# Mutational analysis of an antibody Fv modelled against the exodeoxyribonuclease 7 small subunit

## Starting design

The starting design is an antibody Fv that rests, mainly through its heavy-chain loops, against the helices of the exodeoxyribonuclease 7 small subunit from Microbacteriaceae.

Target sequence: MDTVAQTSAPDVADLSYEQARDELIGVVTELEQGASTLERSLALWERGEALAGRCEEWLLGAKERLEKARRGSEADA

Starting Fv: VH: QVQLVQSGAEVKKPGASVKVSCKAFGYLFIIYGIHWVRQAPGQGLEWVGWISPILRETNYAQKFQGRVTMTRDTSISTAYMELSRLRSDDTAVYYCARYTVTRKYLDIWGQGTMVTVSS VL: DIQMTQSPSSVSASVGDRVTIACRASESIGNNLNWYQQRPGKAPQLLIYAASTLQSGVPSRFSGSGSGTDFTLTINSLQPEDFATYYCQQLDYFTATFGGGTKLEIK

Predicted starting complex, target first:
């Protein structure tokens, strides 16, 4: 997703790490400023947690790929 | 590493207050809620209350209303539970746990803080 | 408040047995029901959420079922490491309530 002006936000599962991180920063900023309604605050909370989870998924996947490469290198030695 | 680390054991007299800390590591603390659960020796788990990431909203079990205050300091990723007017039956291990709003569960638990109230 | 009633309060079983633990809510809670395992001297650990979904890393011998007011945790082939106390929990946006616990003793 390349824009923020959509009528609905893209599914978190489709976001790259950078997309999820950047949106998460925006969500946290708005929550810290005090979103205008309870409904908005709850939506931001749920979205923000999903974005944080998406970032964690990317980081764990990257760590796993690095660990597999390390194990392969050690086995070759 | 995702974890919650709690402050050390406390021994208190009846009528005193105790403040237990719960420091988060390895995750974005500000976006998750924190629940507090206690367990008296040999007894089951008892929910004390929680603090949400939204405008510091809290909800406490009725049994603790007026005696418990839950706060957090996001700058140091730490939640606090303060229990006042302690009684001997407040003797328990106090746990903090991370609430995950999208799944509605408590997935990461602190190691527990023993609070002993004796005369 | 919603009351959560667990049964039995304790059970003694052998390795390899199938064990079933029940949890009843005083009013309908949909599928907002979690199960936790607590080993002696340790903090609880999440096993099952949304009544029937296994948490990552939980062995497949654990399963949960039910909705509304009646819920069941089942361990299909009991292992020595399953010696623990098990708690059900209702949890929503506002409150949480734990069952009384079921102590599982392995012969």
């Amino acid at each position: 997703m390349d824009t923020v002006a959509q009528t609905s936000a893209p599914d978190v599962a489709d976001l790259s790490y950078e997309q999820a991180r950047d949106e998460l920063i925006g969500v946290v900023t708005e929550l810290e400023q005090g979103a205008s309604t309870l409904e908005r605050s709850l939506a931001l909370w749920e979205r923000g947690e999903a974005l944080a989870g998406r970032c964690e998924e990317w980081l764990l996947g990257a760590k796993e790929r690095l660990e597999k490469a390390r194990r392969g290198s050690e086995a070759d030695a | 590493q995702v974890q919650l680390v709690q402050s050390g054991a406390e021994v208190k007299k009846p009528g005193a207050s105790v403040k237990v800390s719960c420091k988060a590591f390895g995750y974005l603390f500000i976006i998750y809620g924190i629940h507090w659960v206690r367990q008296a020796p040999g007894q089951g788990l008892e929910w004390v209350g929680w603090i949400s990431p939204i405008l510091r909203e809290t909800n406490y079990a009725q049994k603790f209303q007026g005696r418990v205050t839950m706060t957090r300091d996001t700058s140091i990723s730490t939640a606090y539970m303060e229990l006042s007017r302690l009684r001997s039956d407040d003797t328990a291990v106090y746990y903090c746990a991370r609430y995950t709003v999208t799944r509605k569960y408590l997935d990461i638990w602190g190691q527990g803080t023993m609070v002993t109230v004796s005369s | 408040d919603i009351q959560m009633t667990q049964s039995p309060s304790s059970v003694s079983a052998s390795v390899g047995d199938r064990v079933t633990i029940a949890c009843r809510a005083s009013e309908s809670i949909g599928n907002n029901l979690n199960w936790y395992q607590q080993r002696p001297g340790k903090a609880p650990q999440l096993l099952i959420y949304a009544a029937s979904t296994l948490q990552s890393g939980v062995p497949s011998r654990f399963s949960g079922s039910g909705s509304g007011t009646d819920f069941t945790l089942t361990i299909n082939s009991l292992q020595p490491e399953d010696f623990a106390t098990y708690y059900c929990q209702q949890l929503d946006y506002f409150t949480a309530t734990f069952g009384g616990g079921t102590k599982l003793e392995i012969k």

All structures and binding effects are computational predictions, with none measured experimentally. Binder residues carry the prefix H: (heavy chain) or L: (light chain), and target residues have no prefix. Numbering is sequential along each chain and follows no antibody scheme.

Target W45 lies against H:W50, H:S52, H:P53 and H:I54 of CDR-H2 and H:Y99 and H:V101 of CDR-H3, and forms a backbone hydrogen bond with H:I31. Nearby, E49 hydrogen-bonds with H:V101 and H:T102, and E46 with L:Y93. In CDR-H1, H:L28 meets L24, while H:I30 meets V28 and E32.

Each variant is compared with its parent, the best design up to that point.

## H:Y99->F + H:T100->S

In CDR-H3, H:Y99 rests against W45 and H:T100 grazes E49. As modelled, this pair is neutral for binding and is not retained. H:F99 keeps the W45 contact, and H:S100 forms a hydrogen bond to E49. The tyrosine hydroxyl seems dispensable, although the mutations could have offsetting effects.

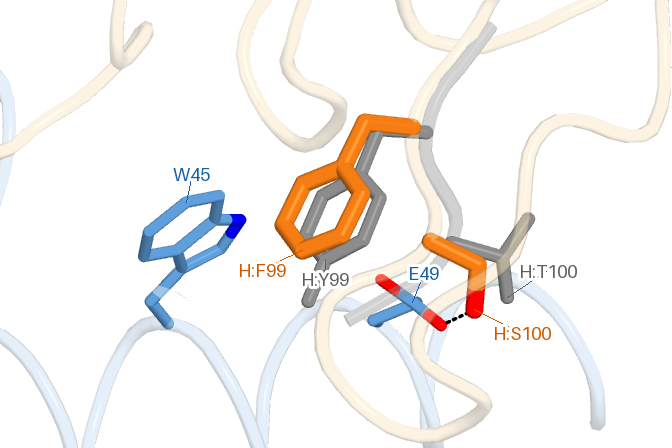
H:Y99->F + H:T100->S beside W45 and E49, with old side chains in gray, new ones in orange and target residues in blue. Dashes in these pictures mark polar contacts in a single prediction; the description keeps to bonds found in a majority of the models.

## H:R103->Q

H:R103, further along CDR-H3, makes only marginal contact with E49. With glutamine swapped in, the Fv is predicted to bind much like the parent, which stays. H:Q103 has no persistent target contact, suggesting that the positive charge here contributes little despite the nearby glutamate.

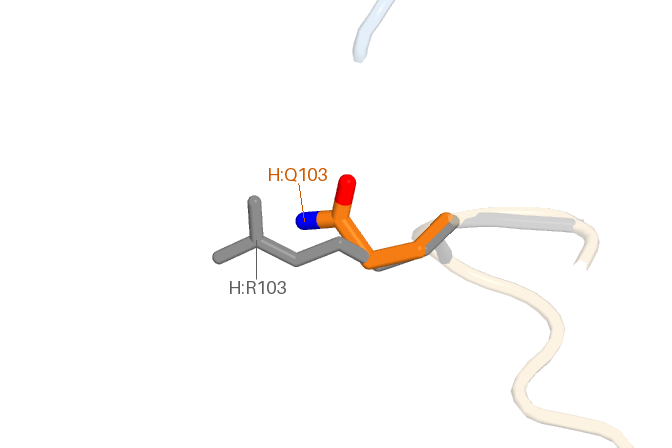
H:R103->Q, with the parent superposed on the variant's pose and no target residue near enough to draw.

## H:R103->K

Lysine keeps the charge of the same arginine at the fringe of E49. According to the prediction, this variant binds about as well as the parent, and it is not adopted. H:K103 also just brushes E49, consistent with a tolerant, peripheral position.

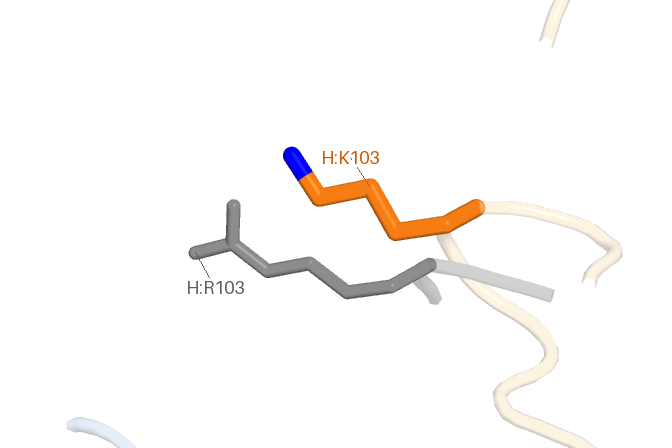
H:R103->K, with no target residue near enough to draw.

## H:Y32->H + H:T100->K

H:Y32 of CDR-H1 lies against E49, which H:T100 touches lightly. In the computational screen, the pair is predicted to weaken binding greatly and is discarded. No reliable pose emerges, so new contacts cannot be assigned. A long lysine may fit poorly at H:100 despite its complementary charge, but the histidine could also be responsible.

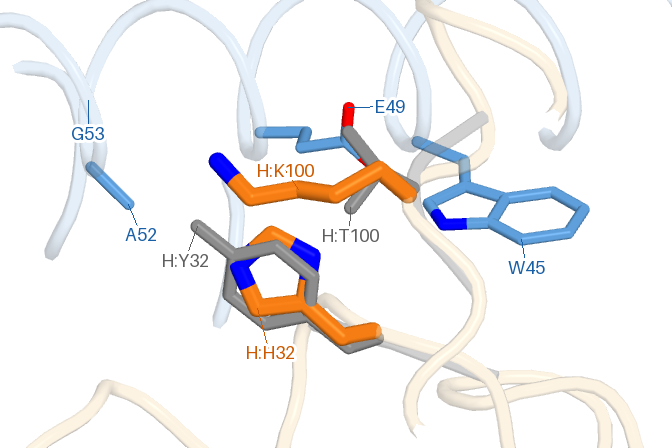
H:Y32->H + H:T100->K superposed on the parent's pose, with W45, E49, A52 and G53.

## H:L28->W + H:V101->M

H:L28 contacts L24, while H:V101 sits against W45, E46 and E49 and makes a backbone hydrogen bond to E49. For this variant, predicted binding strength holds roughly steady, and the parent stands.

H:W28 spreads across L24, I25 and V28, and H:I31 picks up L24 and V28. H:M101 keeps the backbone bond and the W45 and E46 contacts but no longer packs against E49. Both sites appear to accept larger hydrophobic groups, though the added contact brings no net benefit.

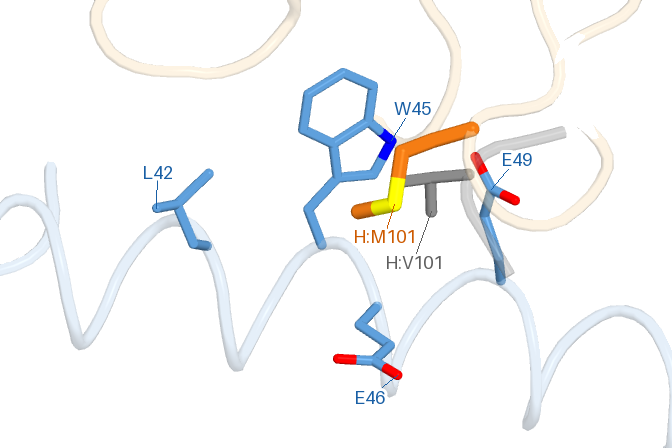
H:V101->M beside L42, W45, E46 and E49.

## H:T100->N

H:T100, at the edge of E49, is here mutated alone. In this variant, the modelled interaction with the target is severely weakened, and the mutation is dropped. The complex has no dependable pose, so contacts cannot explain the loss. The position is nonetheless sensitive, perhaps because a small hydroxyl side chain helps shape the loop that holds E49.

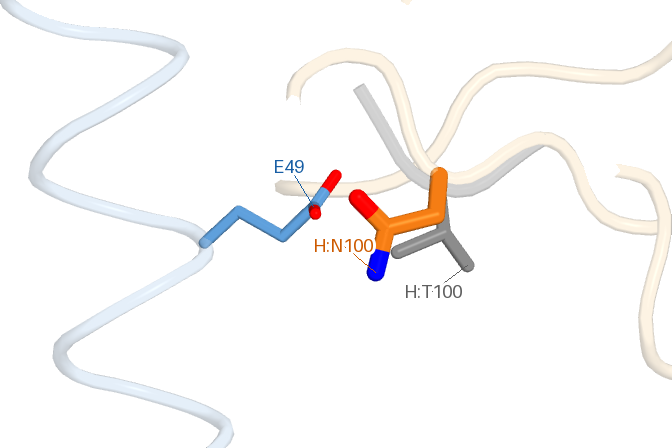
H:T100->N superposed on the parent's pose, next to E49.

## H:L55->T

H:L55 in CDR-H2 only skims G34. By the model's account, threonine here makes little difference to binding, and leucine stays. H:T55 has no stable target contact, implying that the leucine's hydrophobic surface adds little at this rim of the interface.

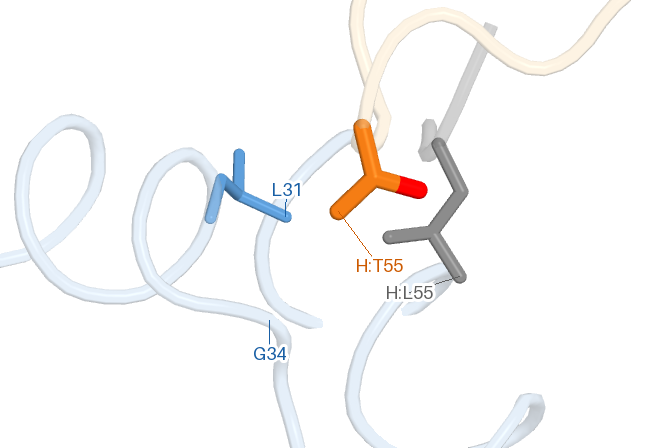
H:L55->T near L31 and G34.

## H:Y32->R

This mutation replaces the aromatic ring lying against E49 with a long, positively charged side chain. With arginine in place, the Fv becomes a much stronger predicted binder, and the variant is the new parent.

H:R32 still contacts E49 and adds a salt bridge to E56. Neighboring contacts shift: H:L28 leaves L24 and gains packing and a backbone hydrogen bond with E56, while H:I30 releases V28 and E32. L:Y93 also gains packing against E46. The likely basis is charge complementarity with this acidic helix face, possibly helped by the new seating of CDR-H1.

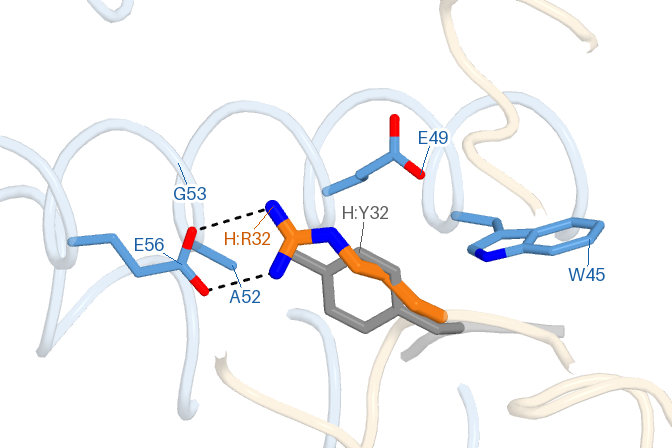
H:Y32->R with W45, E49, A52, G53 and E56.

## H:R32->I + H:G33->N

H:R32 contacts E49 and pairs with E56, and the adjacent H:G33 lies just within reach of W45. The prediction has this variant binding far worse than the parent, which is kept. No trustworthy pose is obtained. Isoleucine cannot form a salt bridge, and asparagine may crowd the space beside W45, but their effects cannot be separated.

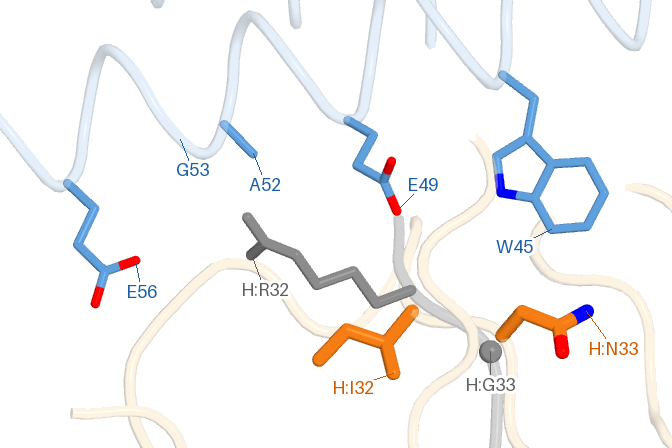
H:R32->I + H:G33->N with W45, E49, A52, G53 and E56.

## H:Y27->H + L:Y93->N

H:Y27 in CDR-H1 grazes E56. L:Y93 in CDR-L3 rests against L42 and E46 and hydrogen-bonds to E46. The screen predicts that the pair sharply weakens binding, and it is set aside.

Neither new residue keeps a steady hold on the target. Contacts gained elsewhere (H:I30 with V28, H:I54 with L42, and a salt bridge from H:R32 to E49) do not compensate. Loss of the more extensively engaged L:Y93 is a plausible cause, although this variant does not isolate it.

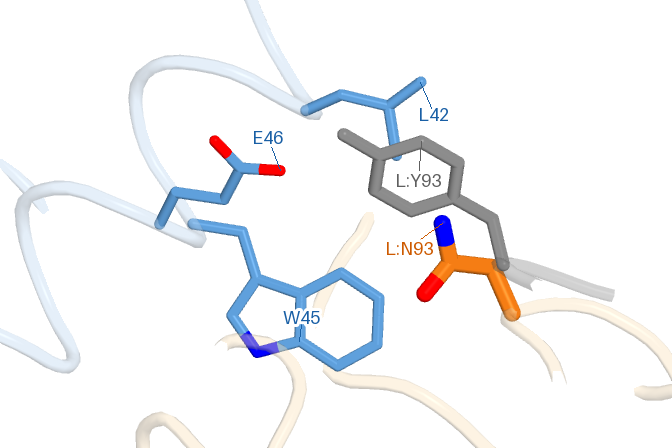
L:Y93->N near L42, W45 and E46.

## L:Y93->I

L:Y93, which touches L42 and bonds to E46, is now changed alone to a nonpolar residue. Predicted binding strength falls, so tyrosine is retained. L:I93 still meets L42 but loses E46, while H:I30 gains V28 and H:I54 gains W45. Hydrophobic contact alone appears insufficient here, probably because tyrosine supplies both the reach and the hydroxyl to engage the glutamate.

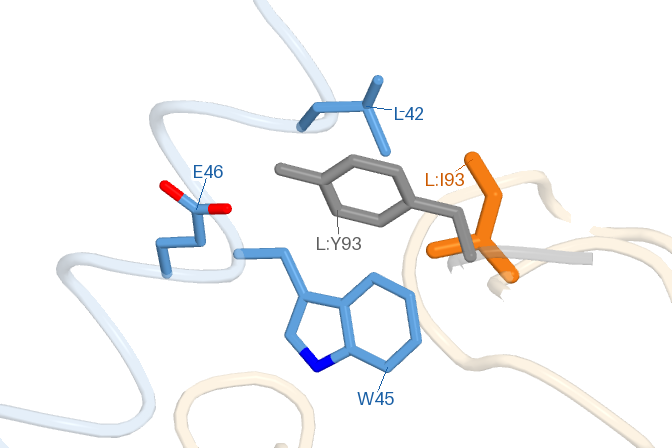
L:Y93->I near L42, W45 and E46.

## H:Y27->R + H:Y99->K

H:Y27 has a glancing contact with E56, and H:Y99 lines the site for W45. In this variant, the computed interaction is greatly weakened, and the parent is unchanged. Without a reliable pose, any explanation is tentative. Lysine may be a poor substitute for an aromatic ring beside tryptophan, and positive charge does not appear to help indiscriminately on this acidic surface.

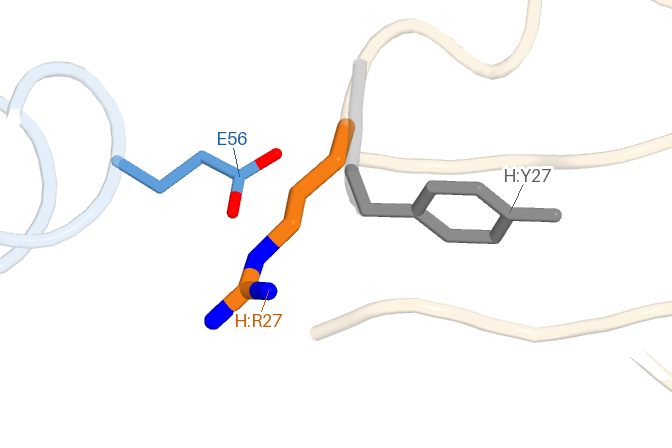
H:Y27->R superposed on the parent's pose, near E56.

## H:P53->L

H:P53 in CDR-H2 sits against W45. As modelled, leucine here is a loss for binding and is not carried forward. H:L53 makes no lasting target contact. Elsewhere, H:S52 meets W45, H:R32 forms a salt bridge to E49, and H:L28 trades packing on E56 for L24. Proline's compact ring and restricted backbone probably fit the loop to W45 in a way leucine cannot.

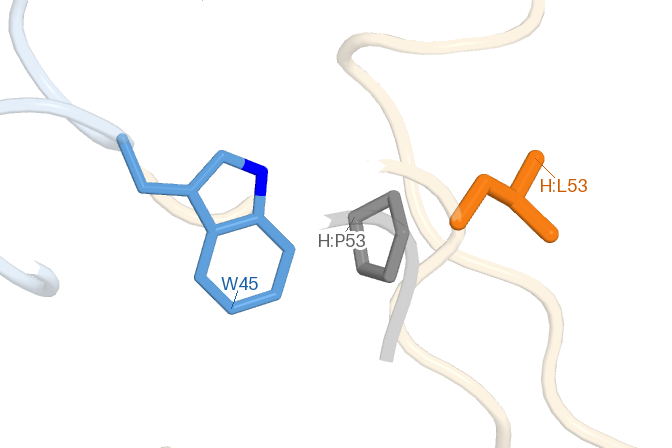
H:P53->L beside W45.

## H:L28->F + H:T100->S

In the parent, H:L28 contacts A52 and E56, with a backbone hydrogen bond to E56, and H:T100 lies against E49. With both mutations swapped in, the Fv is a stronger predicted binder and becomes the parent.

H:F28 keeps the leucine's contacts and extends to L24, C55 and L59, while H:S100 hydrogen-bonds to E49. The H:R32 salt bridge moves from E56 to E49, and L:Y93 loses its packing against E46 but keeps the hydrogen bond.

The phenyl ring plausibly covers the hydrophobic patch more fully than leucine does. H:T100->S brings no net gain when paired with H:Y99->F, which hints at a larger role for phenylalanine. However, neither mutation is tested alone, so the gain belongs to the pair.

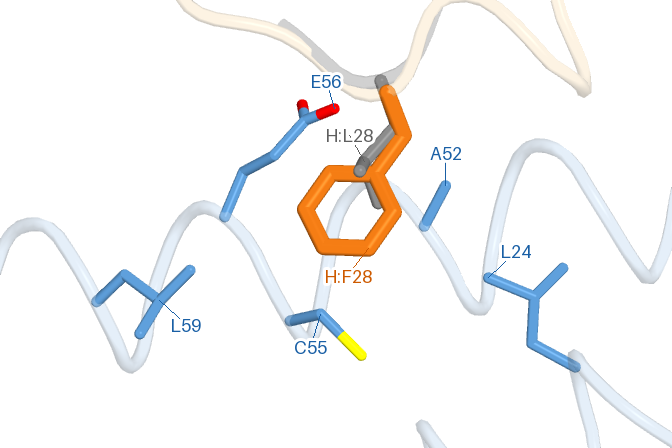
H:L28->F with L24, A52, C55, E56 and L59.

## H:Y99->I + L:Y93->R

H:Y99 flanks W45, while L:Y93 contacts L42 and hydrogen-bonds to E46. According to the prediction, the variant binds far worse than the parent and is rejected. It yields no credible pose. Arginine could in principle pair with E46, but removing both aromatic rings probably costs more packing than any such pairing repays.

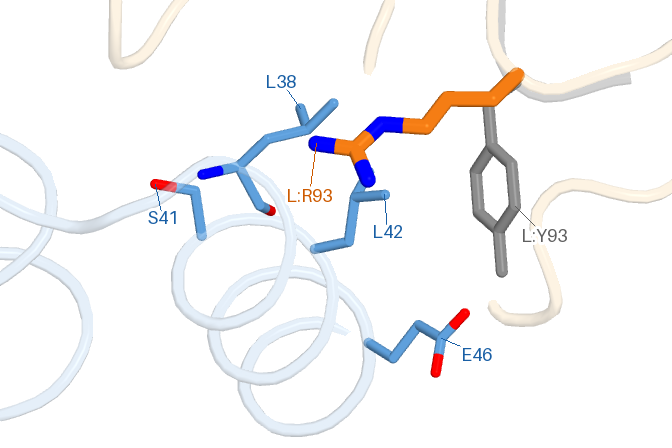
L:Y93->R superposed on the parent's pose, with L38, S41, L42 and E46.

## H:S100->K + H:V101->Y

H:S100 hydrogen-bonds to E49, and H:V101 contacts W45, E46 and E49, with a backbone bond to the last. In the screen, the pair is predicted to weaken binding substantially, and the parent is kept.

H:K100 scarcely reaches E49. H:Y101 preserves the backbone bond and packs against L42, W45 and E46, but no longer E49. H:I54 shifts from V28 toward S41 and W45, and L:Y93 gains W45, while H:F28 loses L59 and H:I31 loses E49. The added bulk may unseat the neighboring loops. Lysine is a reasonable suspect given the sensitivity of H:100, though tyrosine may contribute.

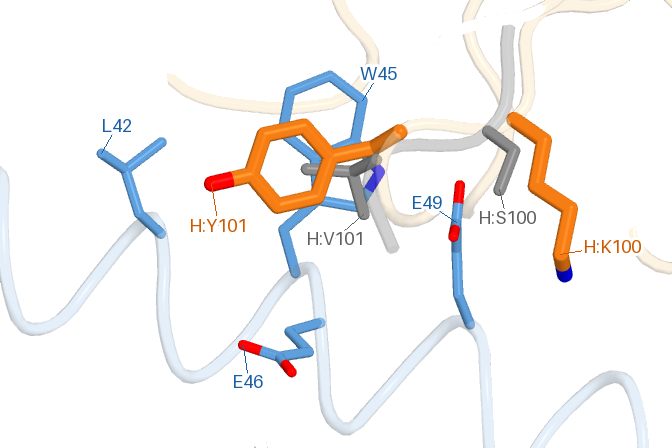
H:S100->K + H:V101->Y with L42, W45, E46 and E49.

## Final design: H:L28->F + H:Y32->R + H:T100->S

The best design overall combines H:Y32->R with H:L28->F + H:T100->S. It is predicted to bind far better than the starting Fv, and its interface is modelled with moderate confidence.

Final Fv: VH: QVQLVQSGAEVKKPGASVKVSCKAFGYFFIIRGIHWVRQAPGQGLEWVGWISPILRETNYAQKFQGRVTMTRDTSISTAYMELSRLRSDDTAVYYCARYSVTRKYLDIWGQGTMVTVSS VL: DIQMTQSPSSVSASVGDRVTIACRASESIGNNLNWYQQRPGKAPQLLIYAASTLQSGVPSRFSGSGSGTDFTLTINSLQPEDFATYYCQQLDYFTATFGGGTKLEIK

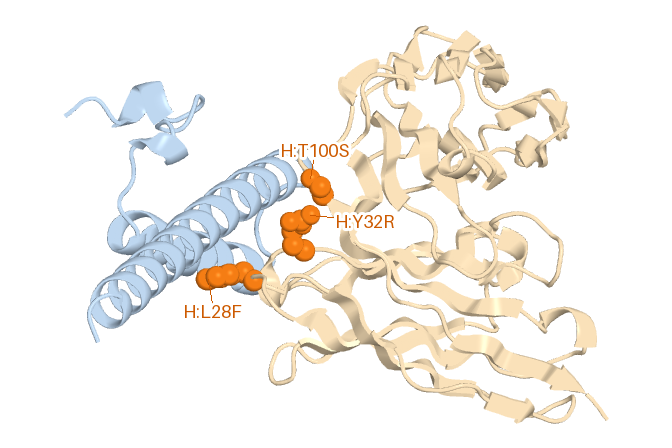
The whole final complex, with the target in pale blue, the binder in pale orange and the side chains of H:F28, H:R32 and H:S100 as orange spheres.

## What the predictions favor

The predictions favor a binder that surrounds W45 with rings and nonpolar side chains, here H:I31, H:W50, H:P53, H:Y99 and H:V101, and places polar partners precisely against the neighboring glutamates. Arginine at H:32 gives the clearest predicted gain, pairing with E49 or E56. Serine or threonine suits H:100, beside the backbone hydrogen bonds from H:101 and H:102 to E49. Tyrosine at L:93 serves both L42 and E46. Phenylalanine at H:28, favored together with H:S100, covers the patch around L24, A52, C55 and L59, while H:I30 and H:I54 provide aliphatic contact around V28.

The predictions disfavor asparagine at H:100, leucine at H:53 and isoleucine at L:93, each on its own. Lysine at H:100, nonaromatic residues at H:99 and histidine or isoleucine at H:32 also look best avoided, although that evidence comes only from paired mutations. The peripheral positions H:55 and H:103 tolerate the substitutions tried but offer no predicted gain.